# Fitting a Helical Minibinder to Orotate Phosphoribosyltransferase

An exposed phenylalanine marked the site on orotate phosphoribosyltransferase, forming a nonpolar patch with neighbouring isoleucines on the same helix. A 64-residue minibinder was varied against this surface. Nothing was measured experimentally; all structures and binding effects were computed predictions.

Target sequence: MNAKSIFEKAGALLKGHFLLTSGLHSPVYWEKFKVLQSPPHTEQLCRLIADHFREQKIDVVAAPTTGGIILAFETARQLGVRGIFAEKTGEKERAFKRSFNIEPGERVLIVDDIMTTGGSLRQTIAAVKKLGGNIVGVGILIDRSIQEMDFGVPFFSCLRAEMVTYPPDDCPLCKAKIPLVKPGGG

Starting binder: GPDDLAGMTADEAEAYAALAAAFQRFAESSPEDSRRIYERMVELARRLQSLQGDDDDYDDDEDQ

Co-folded model of the target and the binder:
């Protein structure tokens, strides 16, 4: 079963006319917790990540908060290693807290759920390097980026689904009179 | 540590501490306990998303 069908079976891809928190409009909305609430779907997706890096020796799996936490735990469980997460500690900075640590020379796989700009991943990479960790790669569920990303390490995504957004004053969905919906009800 | 409160609410800090504790217990868990830890982590992650707001269209650092 490929990643797209896993997301579809979970009901994670919503189609319509969505008002995003940025104020932009989008024809799609990815409800990641539809996948993450399902251990079987999450297990299958993390297996794709783990299999991609199977030739690497990995000592620890790390993720940025918050969407990556569950993926770090499940991927680490499959690899038989520990999982840790990097919290925001300031503007554009993350660190490992909560007694989490990386010993110098440890080989780190970084995981996350959805990437748009890559900012949280870059901050996590910096946090790992600060502790002397060696990053073997980055594995994510969905690559939503509109431009190619280069983290300087091997990169894998289960699915690439480029971000599509419209400004509210130039939105073809508004012109088509499709009702605008704020996802999540809030 | 004393820097656990940097830029977050007490409820968020408690949820992260609970998640970290779950990670620390993983290596000693039975298969039954691993399932329960997973379900707990999903509950905590949903709570954190509710406390922080859902923003699936951008990371906080999109304008680099």
């Amino acid at each position: 079963m490929n990643a797209k069908s896993i997301f579809e079976k979970a009901g994670a891809l919503l189609k319509g006319h969505f008002l995003l928190t940025s104020g932009l409009h989008s024809p799609v909305y990815w409800e990641k917790f539809k996948v993450l609430q399902s251990p079987p779907h999450t297990e299958q997706l993390c297996r794709l990540i783990a299999d991609h890096f199977r030739e690497q020796k990995i000592d620890v799996v790390a993720a940025p908060t918050t969407g990556g936490i569950i993926l770090a735990f499940e991927t680490a469980r499959q690899l038989g290693v520990r999982g840790i997460f990097a919290e925001k500690t300031g503007e554009k900075e993350r660190a490992f807290k909560r007694s989490f640590n990386i010993e110098p020379g440890e080989r780190v796989l970084i995981v996350d759920d959805i990437m748009t700009t890559g900012g949280s991943l870059r901050q996590t990479i910096a946090a790992v390097k600060k502790l002397g960790g060696n990053i073997v790669g980055v594995g994510i569920l969905i690559d939503r980026s509109i431009q190619e990303m280069d983290f300087g390490v091997p990169f894998f995504s289960c699915l690439r689904a480029e971000m599509v957004t419209y400004p509210p004053d130039d939105c073809p969905l508004c012109k088509a009179k499709i009702p605008l919906v704020k996802p999540g009800g809030g | 540590g004393p820097d656990d409160l940097a830029g977050m609410t007490a409820d968020e800090a408690e949820a992260y501490a609970a998640l970290a504790a779950a990670f620390q217990r993983f290596a000693e868990s039975s298969p039954e306990d691993s399932r329960r830890i997973y379900e707990r982590m999903v509950e905590l992650a949903r709570r954190l998303q509710s406390l922080q707001g859902d923003d699936d269209d951008y990371d906080d650092d999109e304008d680099q």

The binder's first helix laid Tyr16, Leu19, Ala20 and Phe23 across target Ile69, Phe73, Phe85 and Phe100. Its second helix ran past target Phe73, Ile70, Phe33 and Thr66 into an acidic tail. Each variant was made from, and compared with, the incumbent, the best design so far.

## 1. Binder positions 24 and 61

Changing Gln24 to Met and Asp61 to His reduced predicted binding. Gln24, in the first helix, had made no lasting target contact, and Asp61, in the tail, had only grazed target Thr117. The variant could not be placed reliably, and these sparse contacts did not explain why.

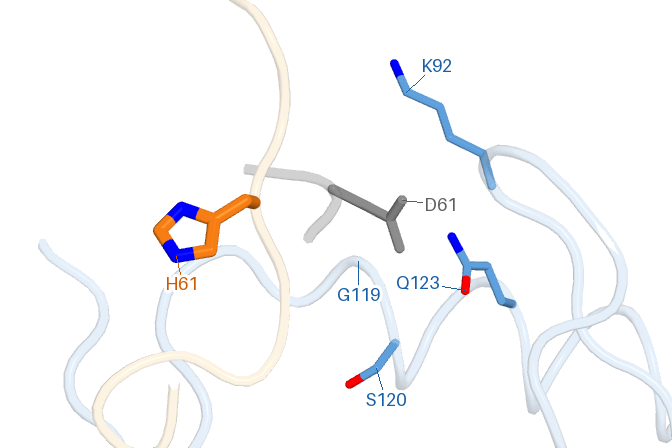
Asp61 to His is overlaid on the earlier pose, with the old side chain gray, the new one orange, and target Lys92, Gly119, Ser120 and Gln123 blue. Throughout, dashed lines are the polar contacts of just the one model drawn; the text follows the consensus of the predictions, so the two can differ.

## 2. Binder positions 23 and 46

Phe23 to Ile, combined with Arg46 to Ile, reduced predicted binding. Phe23 had nestled among target Ile69, Phe73, Phe85 and Phe100, while Arg46 had touched target Phe33 and hydrogen-bonded to target Gln37. No dependable pose emerged. Losing the ring, the hydrogen bond or both could have been responsible.

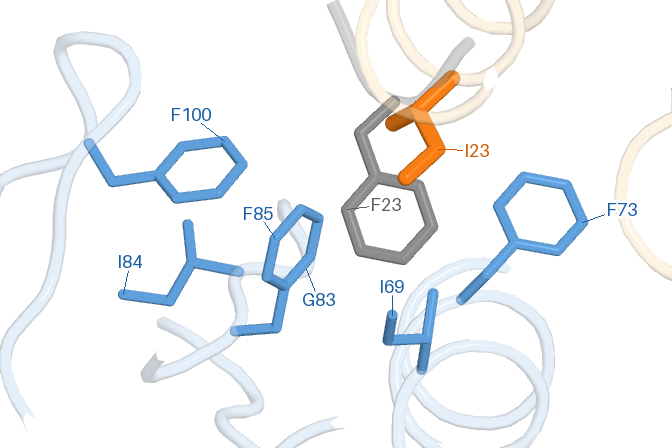
Phe23 to Ile is shown among target Ile69, Phe73, Phe85 and Phe100.

## 3. Binder position 23

With Phe23 to Gln alone, predicted binding was reduced. A polar amide replaced the ring in the target's aromatic cluster, and the binder's placement became uncertain. The starting design, still the incumbent, apparently relied on that nonpolar contact.

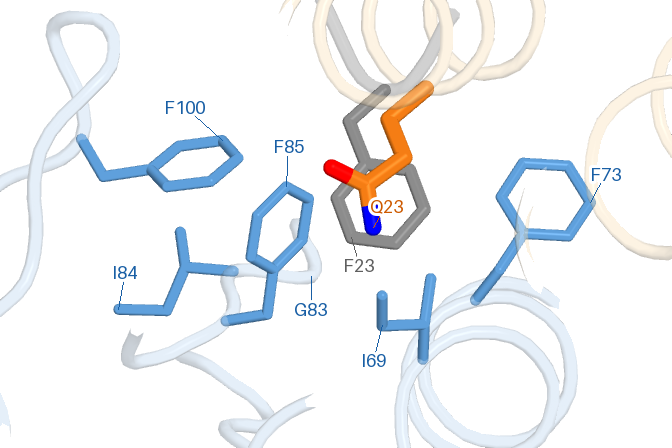
Phe23 to Gln is overlaid on the earlier pose beside target Ile69, Phe73, Phe85 and Phe100.

## 4. Binder position 49

Gln49 to Trp, in the second helix, left predicted binding essentially unchanged. The indole kept glutamine's contact with target Phe33 and reached target Lys32, but binder Asp55 lost its hydrogen bond to target Thr21. Gain and loss may have cancelled, and Gln49 stayed.

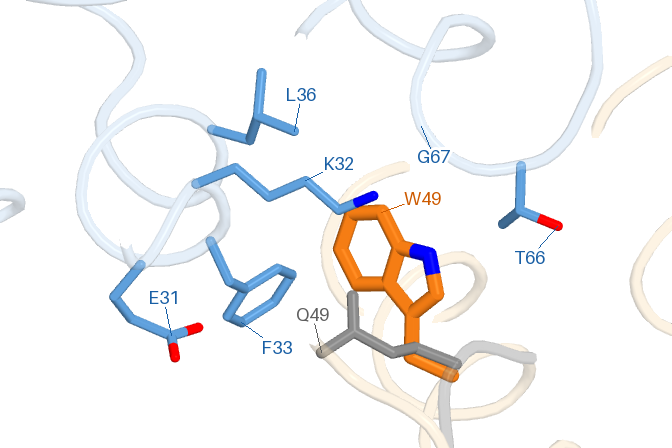
Gln49 to Trp is shown near target Lys32, Phe33 and Thr66.

## 5. Binder position 45

Ala45 to Val, in the second helix, improved predicted binding. Alanine had touched target Phe33; in a shifted pose, valine met target Ile69 and Ile70. Its branched hydrocarbon probably fitted this nonpolar surface more closely, outweighing the loss of binder Asp55's hydrogen bond to target Thr21. This variant became the incumbent.

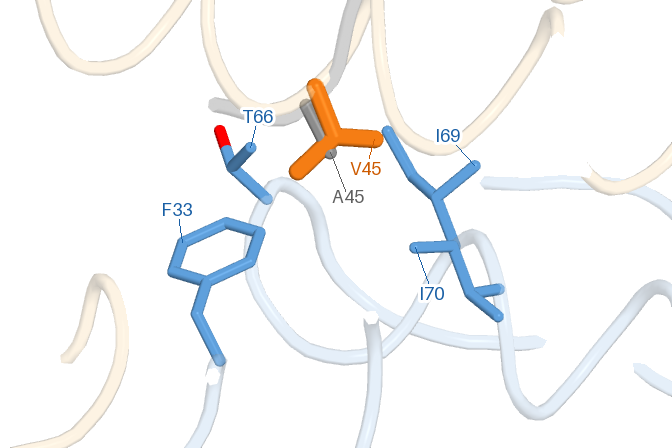
Ala45 to Val is shown with target Phe33, Thr66, Ile69 and Ile70.

## 6. Binder position 48

When Leu48 was changed to Gln, predicted binding was reduced. Both side chains reached from the second helix to target Thr66, so the contacts alone gave no explanation. Partly burying an amide without a hydrogen-bond partner may have been costly. Leucine was retained.

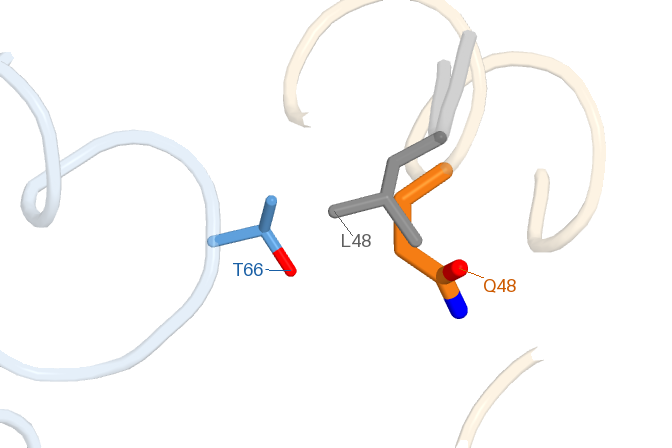
Leu48 to Gln is shown beside target Thr66.

## 7. Binder position 58

Tyr58 to Pro made no appreciable difference to predicted binding. Either residue rested against target Ile114, suggesting that this tail position did not need an aromatic ring. The substitution was not kept.

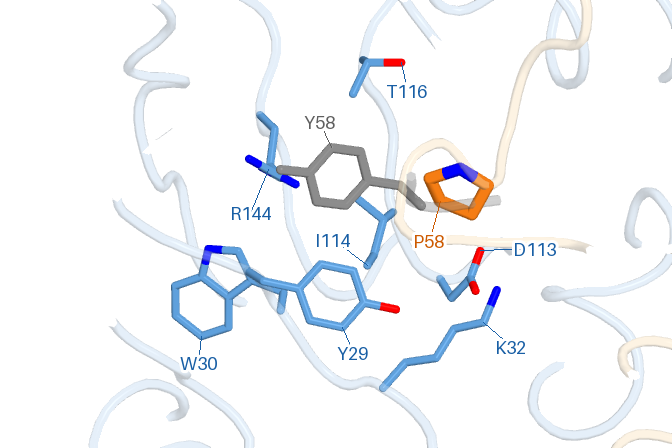
Tyr58 to Pro is shown near target Tyr29, Ile114 and Arg144.

## 8. Binder positions 17 and 49

Together, Ala17 to Asp and Gln49 to His improved predicted binding. In the first helix, alanine had only brushed target Arg98, whereas aspartate formed a salt bridge with it. Gln49 had by now been scarcely touching target Phe33; histidine lay against target Lys32, Phe33 and Thr66 and hydrogen-bonded to the lysine.

In the tail, binder Asp56 settled against target Lys32, and binder Asp57 paired with target Arg144. Charge pairing and a closer fit could both have helped, but this variant did not separate the substitutions. Both were carried forward with Val45.

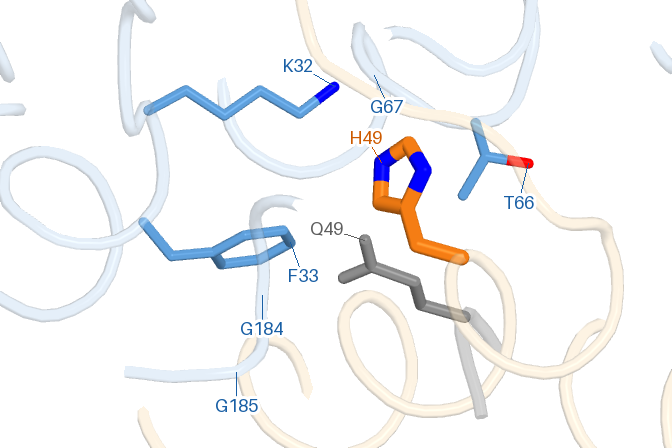
Gln49 to His is shown with target Lys32, Phe33, Thr66 and Gly67.

## 9. Binder position 20

Ala20 to Val, in the first helix, reduced predicted binding. Valine kept alanine's contacts with target Arg98 and Phe100 and added Phe85, but the pose moved and the tail lost contacts with target Thr21, Lys32 and Arg144. The added bulk probably displaced an already snug helix, and alanine remained.

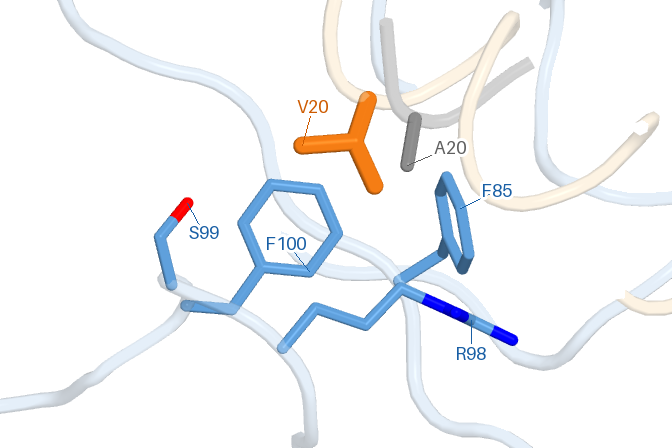
Ala20 to Val is shown among target Phe85, Arg98, Ser99 and Phe100.

## 10. Binder position 46

After Arg46 was changed to Tyr in the second helix, predicted binding was reduced. Tyrosine preserved both the contact with target Phe33 and the hydrogen bond to target Gln37. Binder Asp55 parted from target Thr21, a small change that did not clearly explain the result. Arginine stayed.

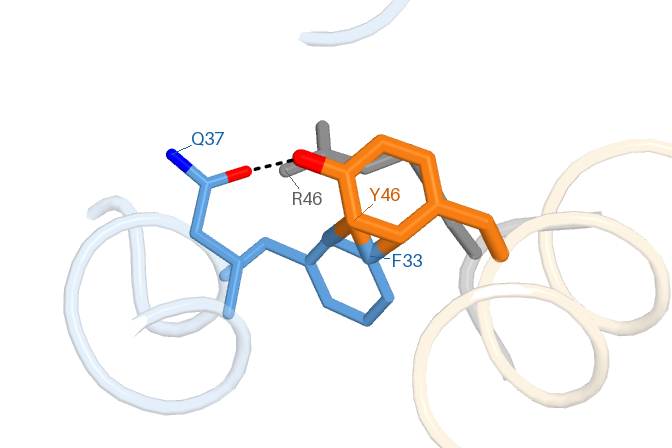
Arg46 to Tyr is shown beside target Phe33 and Gln37.

## 11. Binder position 41

Met41 to Phe, in the second helix, greatly reduced predicted binding. Both residues leaned on target Phe73, but the tail lost contacts with target Lys32 and Arg144. A rigid ring may have fitted poorly where flexible methionine could adapt. The incumbent stood.

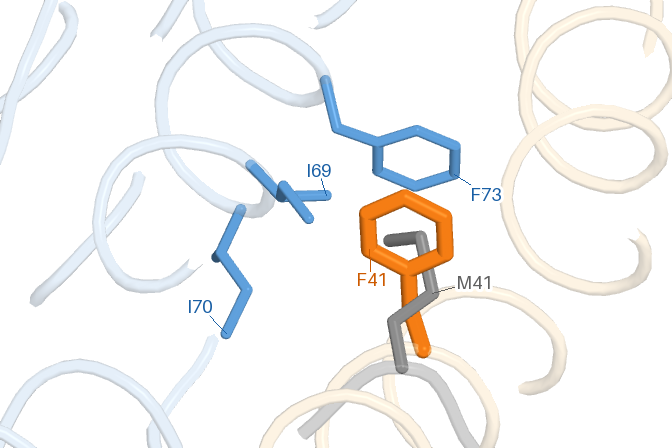
Met41 to Phe is shown with target Ile69, Ile70 and Phe73.

## 12. Binder position 49

With His49 to Asp, predicted binding was about the same. Aspartate exchanged the hydrogen bond to target Lys32 for a salt bridge, keeping contact with target Phe33 but not Thr66. Binder Asp60 met target Ser120, while binder Asp57 lost its pairing with target Arg144. These exchanges apparently balanced, and histidine was retained.

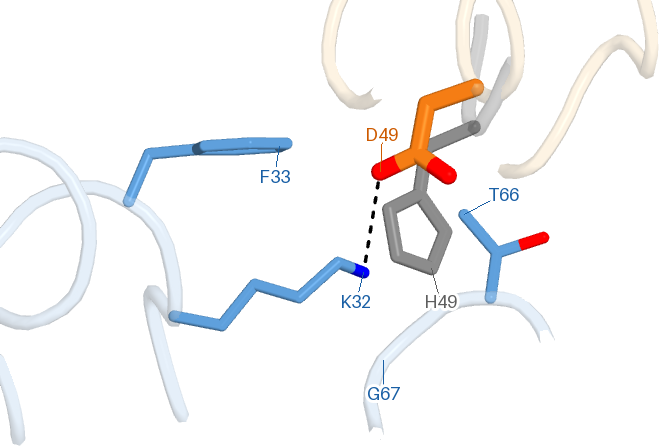
His49 to Asp is shown near target Lys32, Phe33, Thr66 and Gly67.

## 13. Binder position 60

Asp60 to Pro left predicted binding effectively unchanged. Aspartate had only skimmed target Ser120, and proline found no persistent partner, so this tail position probably contributed little. Proline was not adopted.

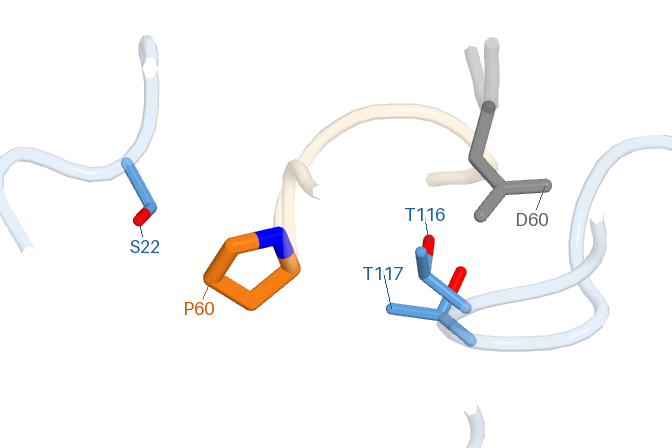
Asp60 to Pro is shown near target Ser22, Thr116 and Thr117, with the old binder overlaid on the new pose.

## 14. Binder position 23

Phe23 to Gln, tried on the current incumbent, improved predicted binding. Glutamine stayed against target Phe73 and Gly83 and reached Arg82, giving up target Ile69, Ala72, Ile84, Phe85 and Phe100. Binder Ile37 and Tyr38 also left target Phe73, and binder Val45 left target Ile69. These mostly lost contacts did not explain the gain.

The same substitution had reduced predicted binding in variant 3, before Asp17, Val45 and His49 were present. Those changes may have anchored or repositioned the binder enough to suit a slimmer, polar side chain. Gln23 joined the incumbent.

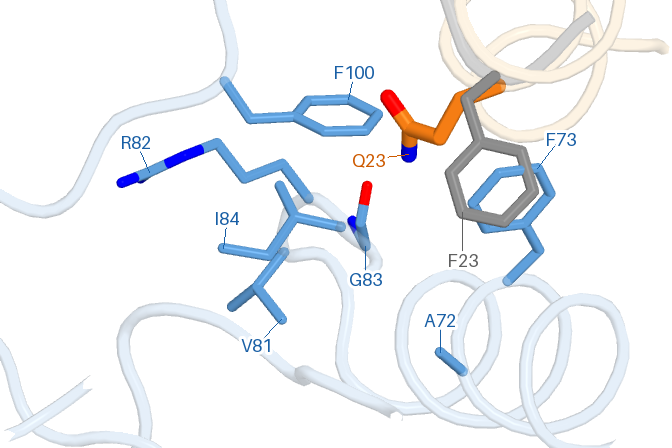
Phe23 to Gln is shown among target Phe73, Arg82, Gly83 and Phe100.

## 15. Binder position 17

Changing Asp17 to Asn sharply reduced predicted binding. Aspartate had formed a salt bridge with target Arg98; with its neutral counterpart of similar size, no reliable pose was found. This single substitution pointed to the negative charge as important, at least alongside Gln23. Aspartate was kept.

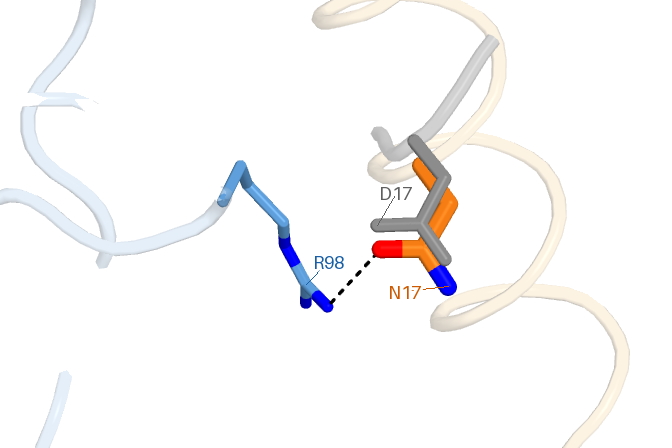
Asp17 to Asn is shown beside target Arg98.

## 16. Binder position 38

Tyr38 to Trp, in the second helix, left predicted binding much as before. Both residues hydrogen-bonded to the backbone of target Leu36 and touched target Pro39, Thr42 and Ile70. Tryptophan lost the hydrogen bond to target Thr42 but reached Glu74, and binder Met41 met target Ile70. The trade seemed even, and tyrosine stayed.

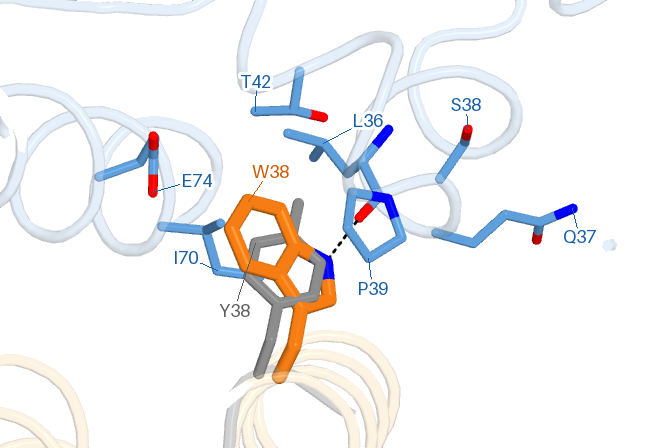
Tyr38 to Trp is shown with target Leu36, Pro39, Thr42, Ile70 and Glu74.

## The resulting design and the target's preferences

The best design was variant 14, carrying Ala17 to Asp, Phe23 to Gln, Ala45 to Val and Gln49 to His. Its predicted binding was greatly improved over the start, and its interface was modelled with confidence.

Final binder: GPDDLAGMTADEAEAYDALAAAQQRFAESSPEDSRRIYERMVELVRRLHSLQGDDDDYDDDEDQ

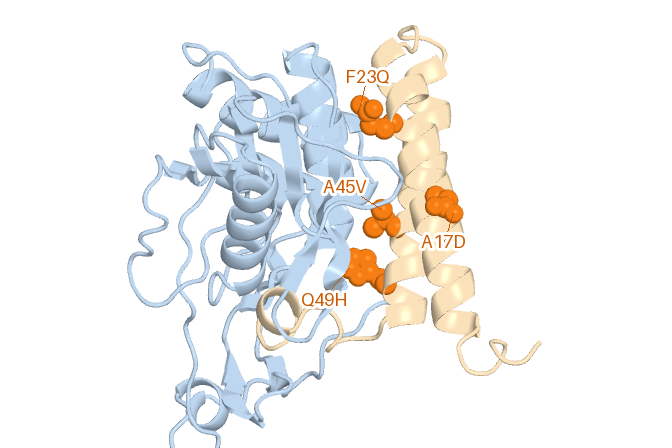
The final complex is shown with the target pale blue, the binder pale orange and the substituted side chains as orange spheres.

On the binder's first helix, the predictions favored a negative charge at position 17, facing target Arg98, and a small residue at 20. On the second, they favored flexible methionine at 41 against target Phe73, compact valine at 45 near target Phe33 and Ile70, arginine at 46, and leucine at 48 over target Thr66. Position 38 accepted either aromatic hydrogen-bond donor tried. Binder Tyr16, Leu19, Phe26, Val42 and Gln52 also carried the modelled interface but were never varied, while position 49 and tail positions 58 and 60 tolerated change.

The predictions disfavored neutralizing position 17, enlarging 20, placing an aromatic ring at 41 or 46, and putting an amide at 48. Position 23 depended on its surroundings: phenylalanine was favored in the starting design, and glutamine once Asp17, Val45 and His49 were in place.